# Substitutions in an antibody Fv modelled against the DnaJ J domain

The binder covered a largely helical surface on the J domain of the chaperone DnaJ from Streptococcus thermophilus. This surface combined a patch of lysine and arginine, exposed tyrosine and leucine side chains, several acidic residues and a short histidine-proline-aspartate loop. All structures and outcomes described here were predicted by computation, and none was measured in an experiment.

Target sequence: EYYDRLGLSKDASQDEIKRAYRKLSKKYHPDINKEPGAEEKYKEILEAYETLSDAQKRAAYDQYG

Starting Fv sequence: VH: QVQLVQSGAEVKKPGASVKVSCKASGYSFELAPIHWVRQAPGQGLEWMGRIYFLSGTTKYAPRLQDRVTMTRDTSTSTVYMELSSLRSEDTAVYYCARGDPGDPDSENGLAYWGQGTTVTVSS VL: DVVMTQSPLSLPVTLGQPASISCKSSQSLLDSEGETYLNWFQQRPGQSPRRLIYKVSNRDSGVPDRFSGSGSGTDFTLKISRVEAEDVGVYYCMQSLQLPLTFGQGTRLEIK

Structure prediction before any mutation:
Amino acid sequence: EYYDRLGLSKDASQDEIKRAYRKLSKKYHPDINKEPGAEEKYKEILEAYETLSDAQKRAAYDQYG
Amino acid sequence: QVQLVQSGAEVKKPGASVKVSCKASGYSFELAPIHWVRQAPGQGLEWMGRIYFLSGTTKYAPRLQDRVTMTRDTSTSTVYMELSSLRSEDTAVYYCARGDPGDPDSENGLAYWGQGTTVTVSS
Amino acid sequence: DVVMTQSPLSLPVTLGQPASISCKSSQSLLDSEGETYLNWFQQRPGQSPRRLIYKVSNRDSGVPDRFSGSGSGTDFTLKISRVEAEDVGVYYCMQSLQLPLTFGQGTRLEIK
Repeated sequence: EYYDRLGLSKDASQDEIKRAYRKLSKKYHPDINKEPGAEEKYKEILEAYETLSDAQKRAAYDQYG
Repeated sequence: QVQLVQSGAEVKKPGASVKVSCKASGYSFELAPIHWVRQAPGQGLEWMGRIYFLSGTTKYAPRLQDRVTMTRDTSTSTVYMELSSLRSEDTAVYYCARGDPGDPDSENGLAYWGQGTTVTVSS
Repeated sequence: DVVMTQSPLSLPVTLGQPASISCKSSQSLLDSEGETYLNWFQQRPGQSPRRLIYKVSNRDSGVPDRFSGSGSGTDFTLKISRVEAEDVGVYYCMQSLQLPLTFGQGTRLEIK
């Protein structure tokens, strides 16, 4: 599910995770996208990034979901 | 506009712990990590660590990692920095600061700062 | 850790005259996407730091246009075209490319 939010496979590299987050963040950035639902989408992307970008949290997520 | 409001000044004895709070408010306040930076009297700025609001994920400065703990309470939009085993050289103003969301590296840019919390460690 | 070195550490300036502060990093601040993560902060007496410049040359909102940043790689400069009394304070550069975030020693700007 976190990988789906970033459009990535479960074996994505840390560089791929960072690039995906950067790309999606530009689309939903609070200063750029003021449409209803954009901020909530951004929070979903951020939650995935915060977990997947940390090696220990990613390992736990991959094991327990 | 993002606003960061910190708890009041503290006086502590060596060996004690201090816990400083930083309440975030404003549009999109939880979308970037909160950092802590301290400044000893007459000295420069030292980064202590950061915490992501939504996940609680932390990174600490290696020099302090054995003594610093950062937590958050999402229900009150507040982060906490606790420094244990205090020494006189921990006397400083402690700031929370936040970068801009949207770019992993801009999140570290420290665009917004709290008013600072003076911690004095004296015997 | 990336070491940030500022010069001068003390900068007395006559009102209305230009000021220039140098900052050097121990390694390149360029990321893989071509962005350079060098920031400048101003700390007025008794106040919290305030960010002036991000990504080398971008002024934050509300920062007067007499402040400008330049540089690349490891060498960076903050310039104030005409110093005003309100510019008194300490100026810090900071790299935000990697953790730990690291600051220069600070440059104390004073009106002489």

Binder residues are labelled heavy or light and numbered sequentially along each chain, not by an antibody scheme. Each design was compared with the parent sequence, meaning the best design up to that point.

## 1. Heavy F53V

Heavy F53V was predicted to strengthen binding and was carried forward. Neither phenylalanine nor valine at this CDR-H2 position made a persistent contact with the target. Elsewhere, heavy Leu54 gained packing against target Glu47, heavy Ser28 formed a hydrogen bond to target Glu39, and heavy Glu30 no longer sat close to the like charge of that residue. Some packing against target Leu46 and Tyr49 was lost. The benefit was probably indirect, with the smaller side chain letting the loops settle differently.

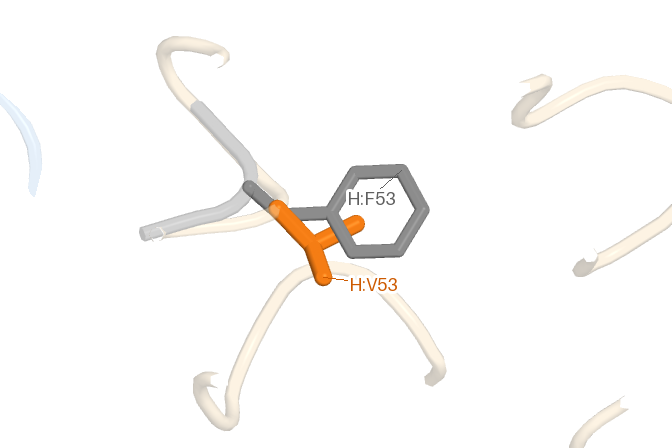
Heavy F53V is shown with the old side chain in gray and the new one in orange; target residues, blue in the close-ups, were too distant to be drawn here. Here and below, any dashes link polar atoms that lie close in one sampled model; some don't hold up in repeat predictions, and the text doesn't count them.

## 2. Heavy T57I

With heavy T57I, predicted affinity was much higher, and the design became the parent sequence. This CDR-H2 residue lay against target Lys57 both before and after, so the contacts alone did not explain the gain. Isoleucine keeps the branching of threonine but is larger and nonpolar, which may better suit the hydrocarbon stem of a lysine.

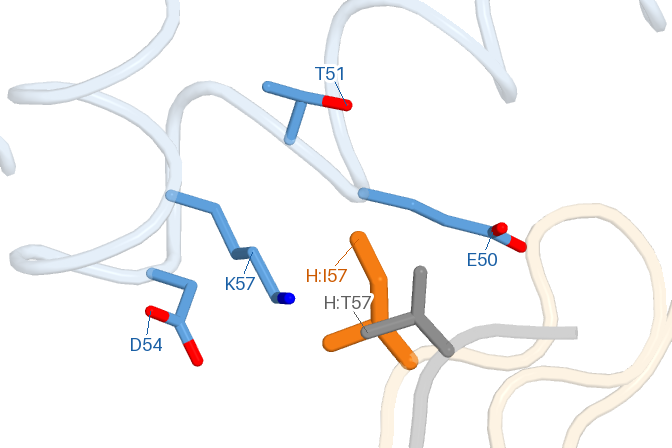
Heavy T57I is shown with target Glu50, Thr51, Asp54 and Lys57.

## 3. Heavy S55N + heavy D103Y

The design carrying heavy S55N + heavy D103Y ranked far lower and was discarded. In CDR-H2, heavy Asn55 kept the hydrogen bonds and packing that serine had made with target Glu50. In CDR-H3, heavy Asp103 had only grazed target Arg22, and tyrosine found no lasting partner. Nearby packing shifted, with heavy Pro101 leaving target His29 and heavy Pro104 moving from target Arg22 to Ser25. Removing a negative charge near the basic patch may have been costly, but either substitution could have been responsible.

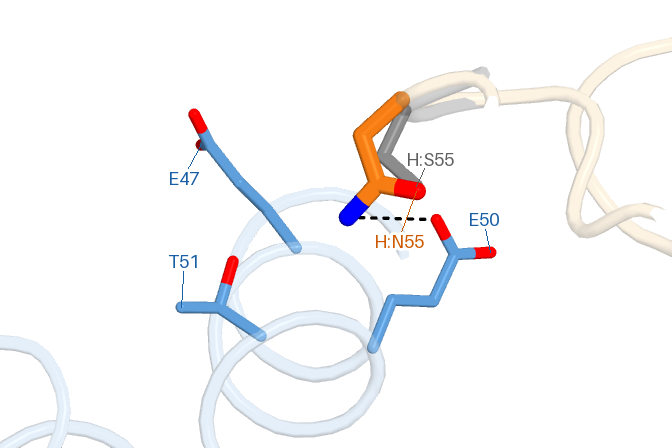
Heavy S55N is shown with target Glu47, Glu50 and Thr51.

## 4. Heavy Y52F + light Y37L

Together, heavy Y52F + light Y37L were predicted to stabilize the complex, and both entered the parent sequence. Heavy Phe52 in CDR-H2 rested on target Glu50 as tyrosine had, so that contact did not need the hydroxyl. In CDR-L1, light Leu37 gave up the tyrosine's hydrogen bond to target Arg22 and did not engage the target. Heavy Lys59 gained a salt bridge to target Asp54, and heavy Asp105 gained a hydrogen bond and packing with target Tyr49. These gains may have outweighed the lost bond and some lost CDR-H3 packing, although neither substitution could be credited alone.

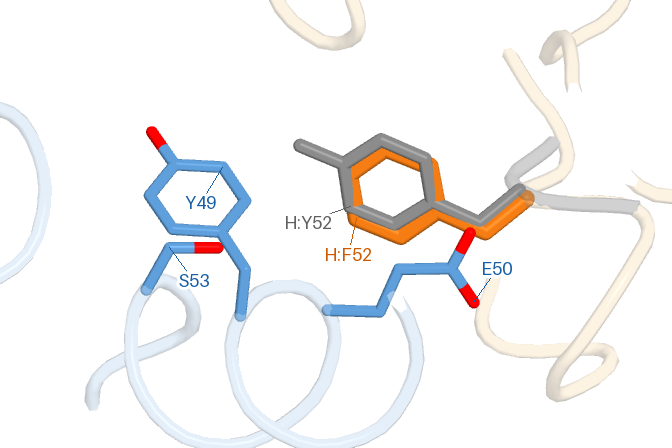
Heavy Y52F is shown with target Tyr49, Glu50 and Ser53.

## 5. Heavy L31P

Predicted binding was much weaker with heavy L31P, which was not kept. This CDR-H1 leucine had reached across target Pro30, Glu39, Tyr42 and Lys43, whereas proline retained only the tyrosine contact. Salt bridges from other loops to target Lys18, Arg22 and Asp54 also disappeared. Proline is shorter and restricts the backbone, so it probably removed a nonpolar anchor and disturbed the wider fit.

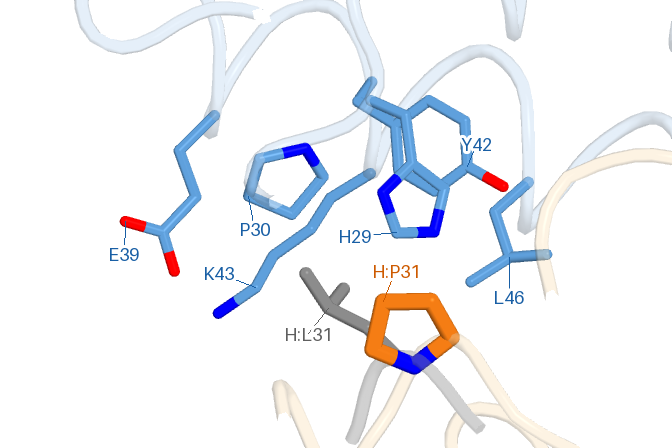
Heavy L31P is shown with target residues including Pro30, Glu39, Tyr42 and Lys43.

## 6. Light S32H

Light S32H left predicted affinity about the same, and the parent sequence was retained. Histidine at this CDR-L1 position preserved the hydrogen bond to target Asp15 and added packing against it. The site accommodated the larger polar side chain without evident benefit.

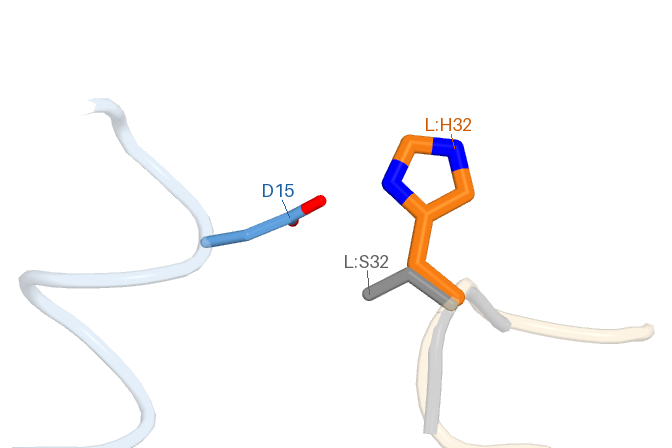
Light S32H is shown with target Asp15.

## 7. Heavy S28A + light S32F

Heavy S28A + light S32F ranked about level with the parent sequence and was not adopted. Heavy Ala28 in CDR-H1 lost the hydrogen bond to target Glu39 and scarcely reached it. Light Phe32 exchanged the hydrogen bond to target Asp15 for packing across target Asp15, Lys18 and Arg19, while light Glu33 gained a salt bridge to target Arg22. Either the serine hydrogen bonds mattered little or the new contacts offset their loss.

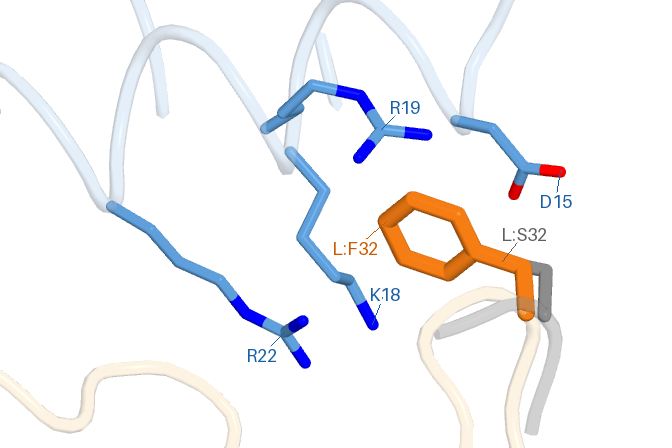
Light S32F is shown with target Asp15, Lys18, Arg19 and Arg22.

## 8. Heavy F52Y + heavy I57T

Restoring two starting residues through heavy F52Y + heavy I57T was predicted to weaken binding greatly, so the parent sequence stood. The restored side chains still met target Glu50 and Lys57, respectively. However, heavy Ser55 lost its packing against target Glu50, and light Asp31 lost its salt bridge to target Arg22. The result agreed with the advantage of isoleucine in design 2, but did not isolate the effect of heavy position 52.

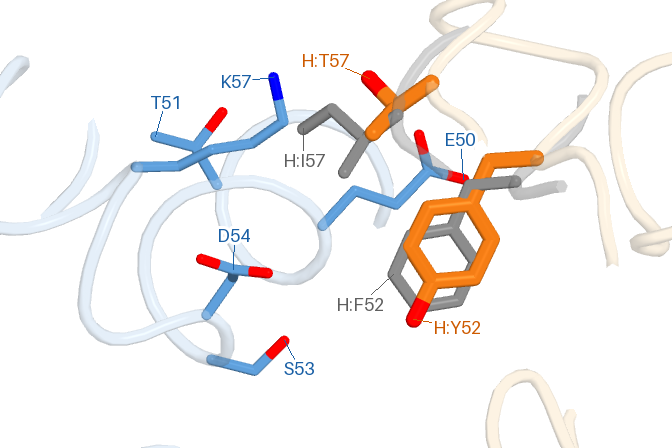
Heavy F52Y + heavy I57T are shown with target Glu50, Thr51, Ser53, Asp54 and Lys57.

## 9. Heavy S28R + heavy S55R

Heavy S28R + heavy S55R was predicted to destabilize the complex severely and was rejected. Heavy Arg28 replaced a hydrogen bond to target Glu39 with a salt bridge. Heavy Arg55 reached target Tyr2, Glu47 and Thr51 but lost the side-chain hydrogen bond to target Glu50, and the bridge from heavy Lys59 to target Asp54 broke. Although arginine complemented the local negative charge, its bulk may have fitted poorly. The separate costs of the two substitutions remained unknown.

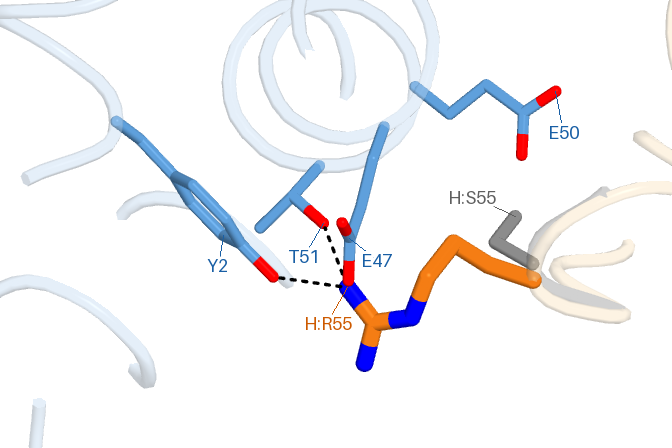
Heavy S55R is shown with target Tyr2, Glu47, Glu50 and Thr51.

## 10. Heavy F52I

Heavy F52I ranked far lower and was dropped. Phenylalanine had lain against target Glu50, but the isoleucine design could not be placed reliably on the target, leaving its contacts unknown. A side chain that branches close to the backbone may be a poor replacement for a flat ring here.

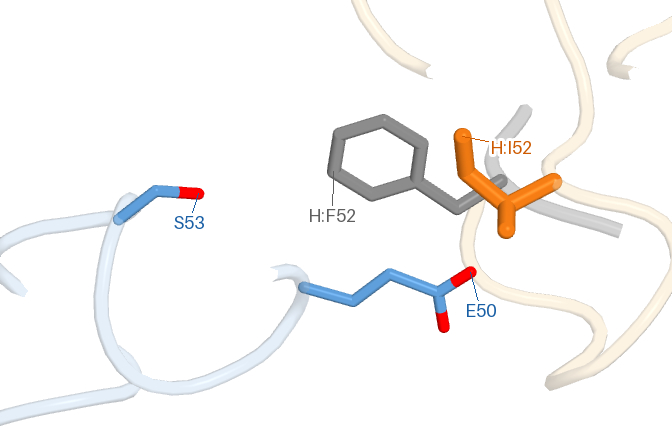
Heavy F52I is shown with target Glu50 and Ser53.

## 11. Heavy S28N

Predicted binding was essentially unchanged by heavy S28N, so serine stayed. Asparagine maintained the hydrogen bond to target Glu39, although heavy Leu31 no longer packed against that residue. Both small polar side chains can donate a hydrogen bond to a carboxylate, which probably made them interchangeable.

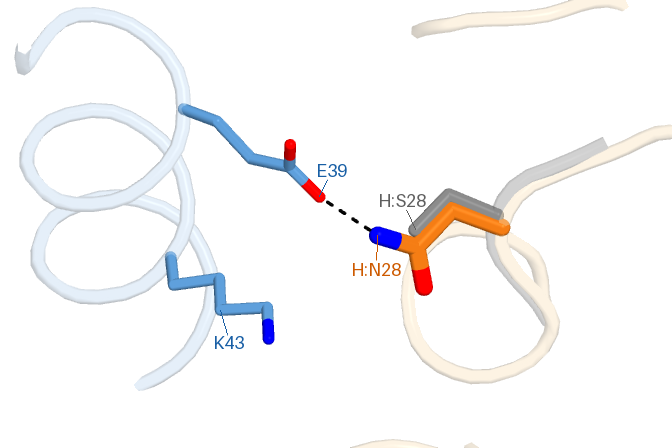
Heavy S28N is shown with target Glu39 and Lys43.

## 12. Heavy G102L

Heavy G102L made little difference to predicted affinity and was not carried forward. The CDR-H3 glycine had only brushed the target, whereas leucine packed against target Ser25, His29 and Ile32. Heavy Glu107 also gained a hydrogen bond to target Tyr49. Meanwhile, heavy Ser28, Lys59 and Pro104 lost contacts with target Glu39, Asp54 and Tyr21, respectively, so gains and losses may have cancelled.

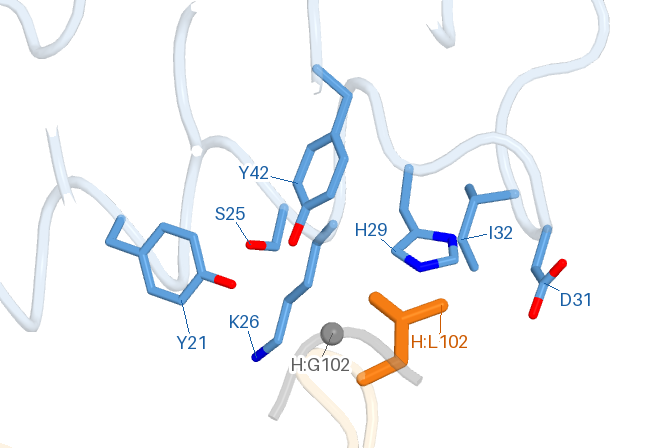
Heavy G102L is shown with target residues including Tyr21, Ser25, His29, Ile32 and Tyr42.

## 13. Heavy S28I + light E33D

The design with heavy S28I + light E33D ranked much like the parent sequence and did not replace it. Heavy Ile28 traded the hydrogen bond to target Glu39 for packing against target Pro30 and Glu39. In CDR-L1, light Asp33 kept the salt bridge to target Arg19 and added one to target Arg22, which also paired with heavy Asp103. Polar contacts to target Tyr49 and Asp54 were lost, possibly offsetting the extra charge pairing.

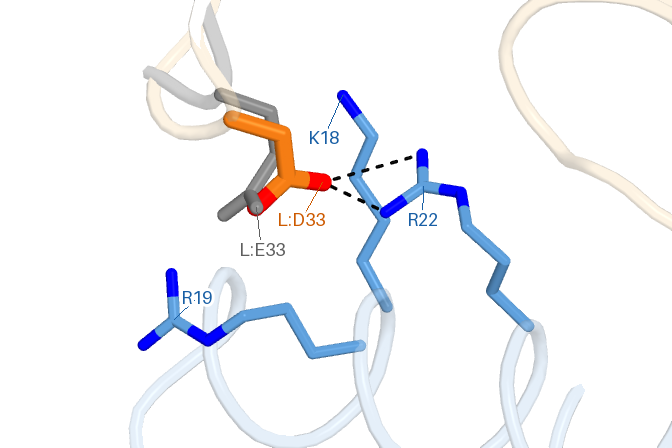
Light E33D is shown with target Lys18, Arg19 and Arg22.

## 14. Heavy K59R

With heavy K59R, the predicted stability of the complex was similar, and lysine was retained. Arginine at this CDR-H2 position made only marginal contact with target Asp54, where lysine had formed a salt bridge. Heavy Ile57 gained packing against that aspartate, and heavy Asp105 left target Tyr49 and replaced heavy Glu107 as a partner of target Arg22. The bridge to target Asp54 therefore appeared dispensable.

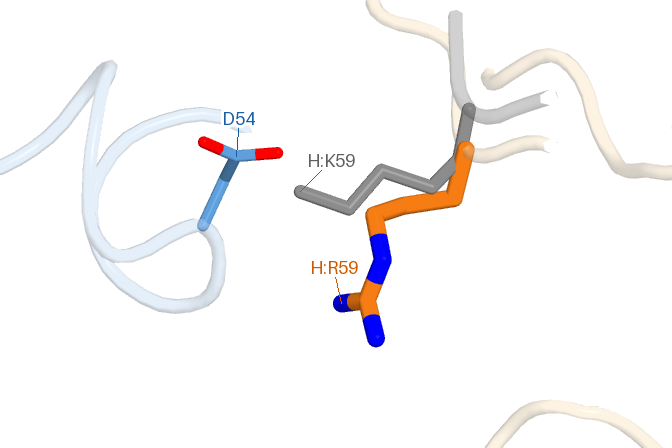
Heavy K59R is shown with target Asp54.

## 15. Heavy F52L

Predicted affinity was lower with heavy F52L, and the design was set aside. Leucine still contacted target Glu50, while heavy Lys59 lost its bridge to target Asp54. That bridge had also vanished in designs with unchanged rank, so the likelier cause was that leucine matched the surface less well than an aromatic ring.

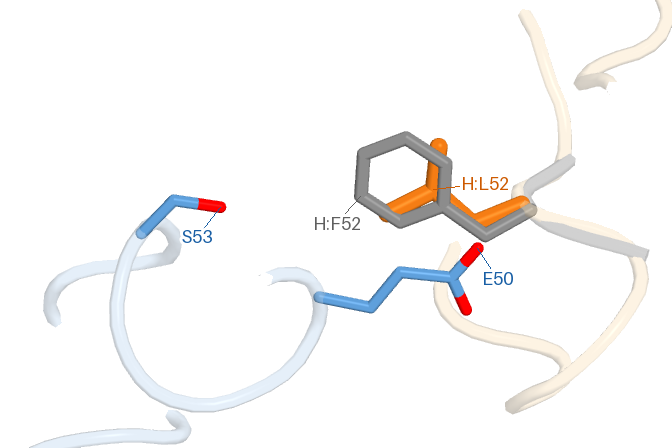
Heavy F52L is shown with target Glu50 and Ser53.

## 16. Heavy F52N

Heavy F52N was predicted to weaken binding sharply and was not kept. Asparagine, like phenylalanine, lay against target Glu50, so the contacts offered no explanation. Taken with the isoleucine and leucine results, the loss suggested that this position favored a broad aromatic face.

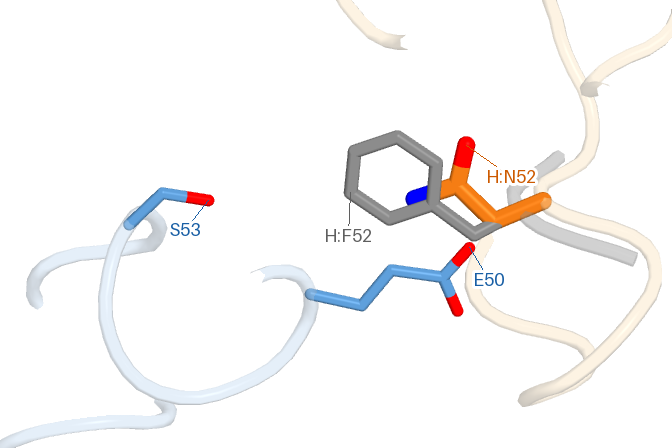
Heavy F52N is shown with target Glu50 and Ser53.

## 17. Heavy S55K

Heavy S55K ranked lower, leaving the parent sequence in place. Lysine formed a salt bridge with target Glu47 and a hydrogen bond with target Tyr2. It kept the backbone hydrogen bond to target Glu50 but lost serine's side-chain bond and packing there, and light Asp31 lost its bridge to target Arg22. The close fit of serine appeared to be worth more than the new charge pair.

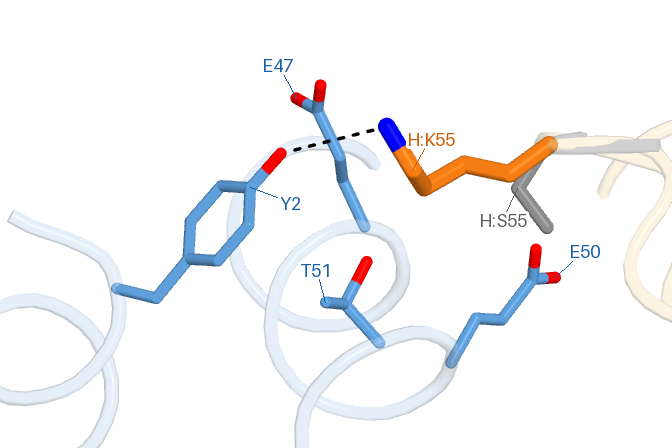
Heavy S55K is shown with target Tyr2, Glu47, Glu50 and Thr51.

## 18. Heavy L54R

Heavy L54R was predicted to destabilize the complex strongly and was discarded. The CDR-H2 leucine had nestled among target Lys43, Leu46 and Glu47. Arginine contacted only target Lys43, bonding to its backbone but bringing two positive charges together. Salt bridges from heavy Glu30 to target Lys43 and from heavy Asp105 to target Lys18 were lost. Repulsion and reduced nonpolar packing probably both contributed.

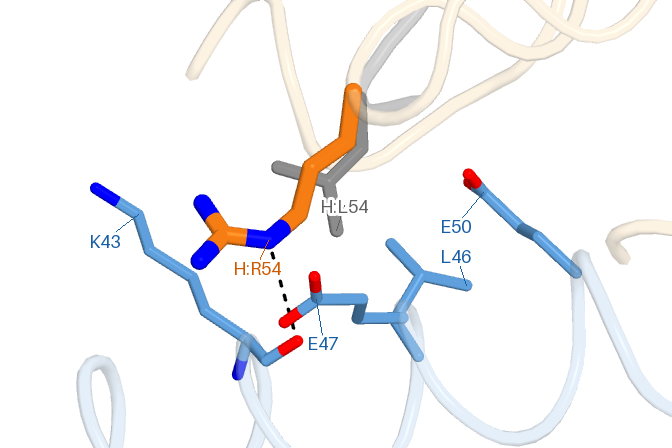
Heavy L54R is shown with target Lys43, Leu46, Glu47 and Glu50.

## The final design and what the predictions favored

Design 4 was the best overall and ranked far higher than the starting Fv. It carried heavy Y52F + heavy F53V + heavy T57I + light Y37L, and its interface was modelled with confidence.

Final Fv sequence: VH: QVQLVQSGAEVKKPGASVKVSCKASGYSFELAPIHWVRQAPGQGLEWMGRIFVLSGITKYAPRLQDRVTMTRDTSTSTVYMELSSLRSEDTAVYYCARGDPGDPDSENGLAYWGQGTTVTVSS VL: DVVMTQSPLSLPVTLGQPASISCKSSQSLLDSEGETLLNWFQQRPGQSPRRLIYKVSNRDSGVPDRFSGSGSGTDFTLKISRVEAEDVGVYYCMQSLQLPLTFGQGTRLEIK

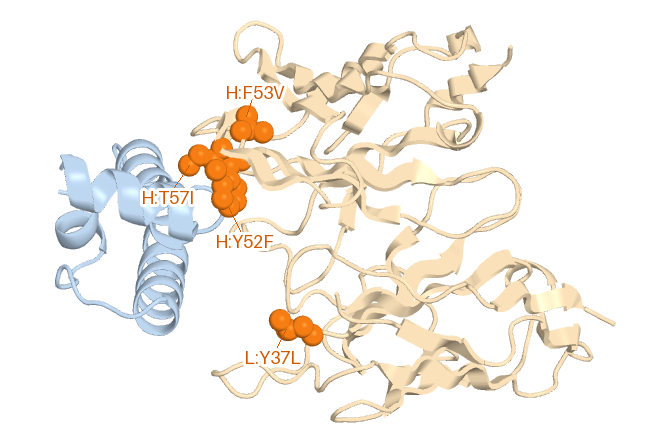
The whole final complex is shown with the target in pale blue, the binder in pale orange and the side chains that differ from the start as orange spheres.

The predictions favored nonpolar heavy-chain side chains against this highly charged target. Heavy Leu31 spanned target Pro30, Tyr42 and Lys43, heavy Leu54 covered the region around target Leu46, and heavy Ile57 lay against target Lys57. Target Glu50 was best served by an aromatic ring at heavy position 52 and a small hydrogen-bonding serine at heavy position 55. At heavy position 53, valine was preferred to phenylalanine despite lacking a steady contact.

Acidic residues, namely heavy Asp105 and Glu107 and light Asp31 and Glu33, complemented the patch formed by target Lys18, Arg19 and Arg22, while heavy Glu30 paired with target Lys43. Heavy positions 28, 59 and 102 and light positions 32 and 33 accepted some changes without benefit.

The predictions argued against proline at heavy position 31, nonaromatic residues at heavy position 52, threonine at heavy position 57, and long, positively charged side chains at heavy positions 54 and 55. Overall, they favored preserving the close fit of CDR-H1 and CDR-H2 over adding salt bridges.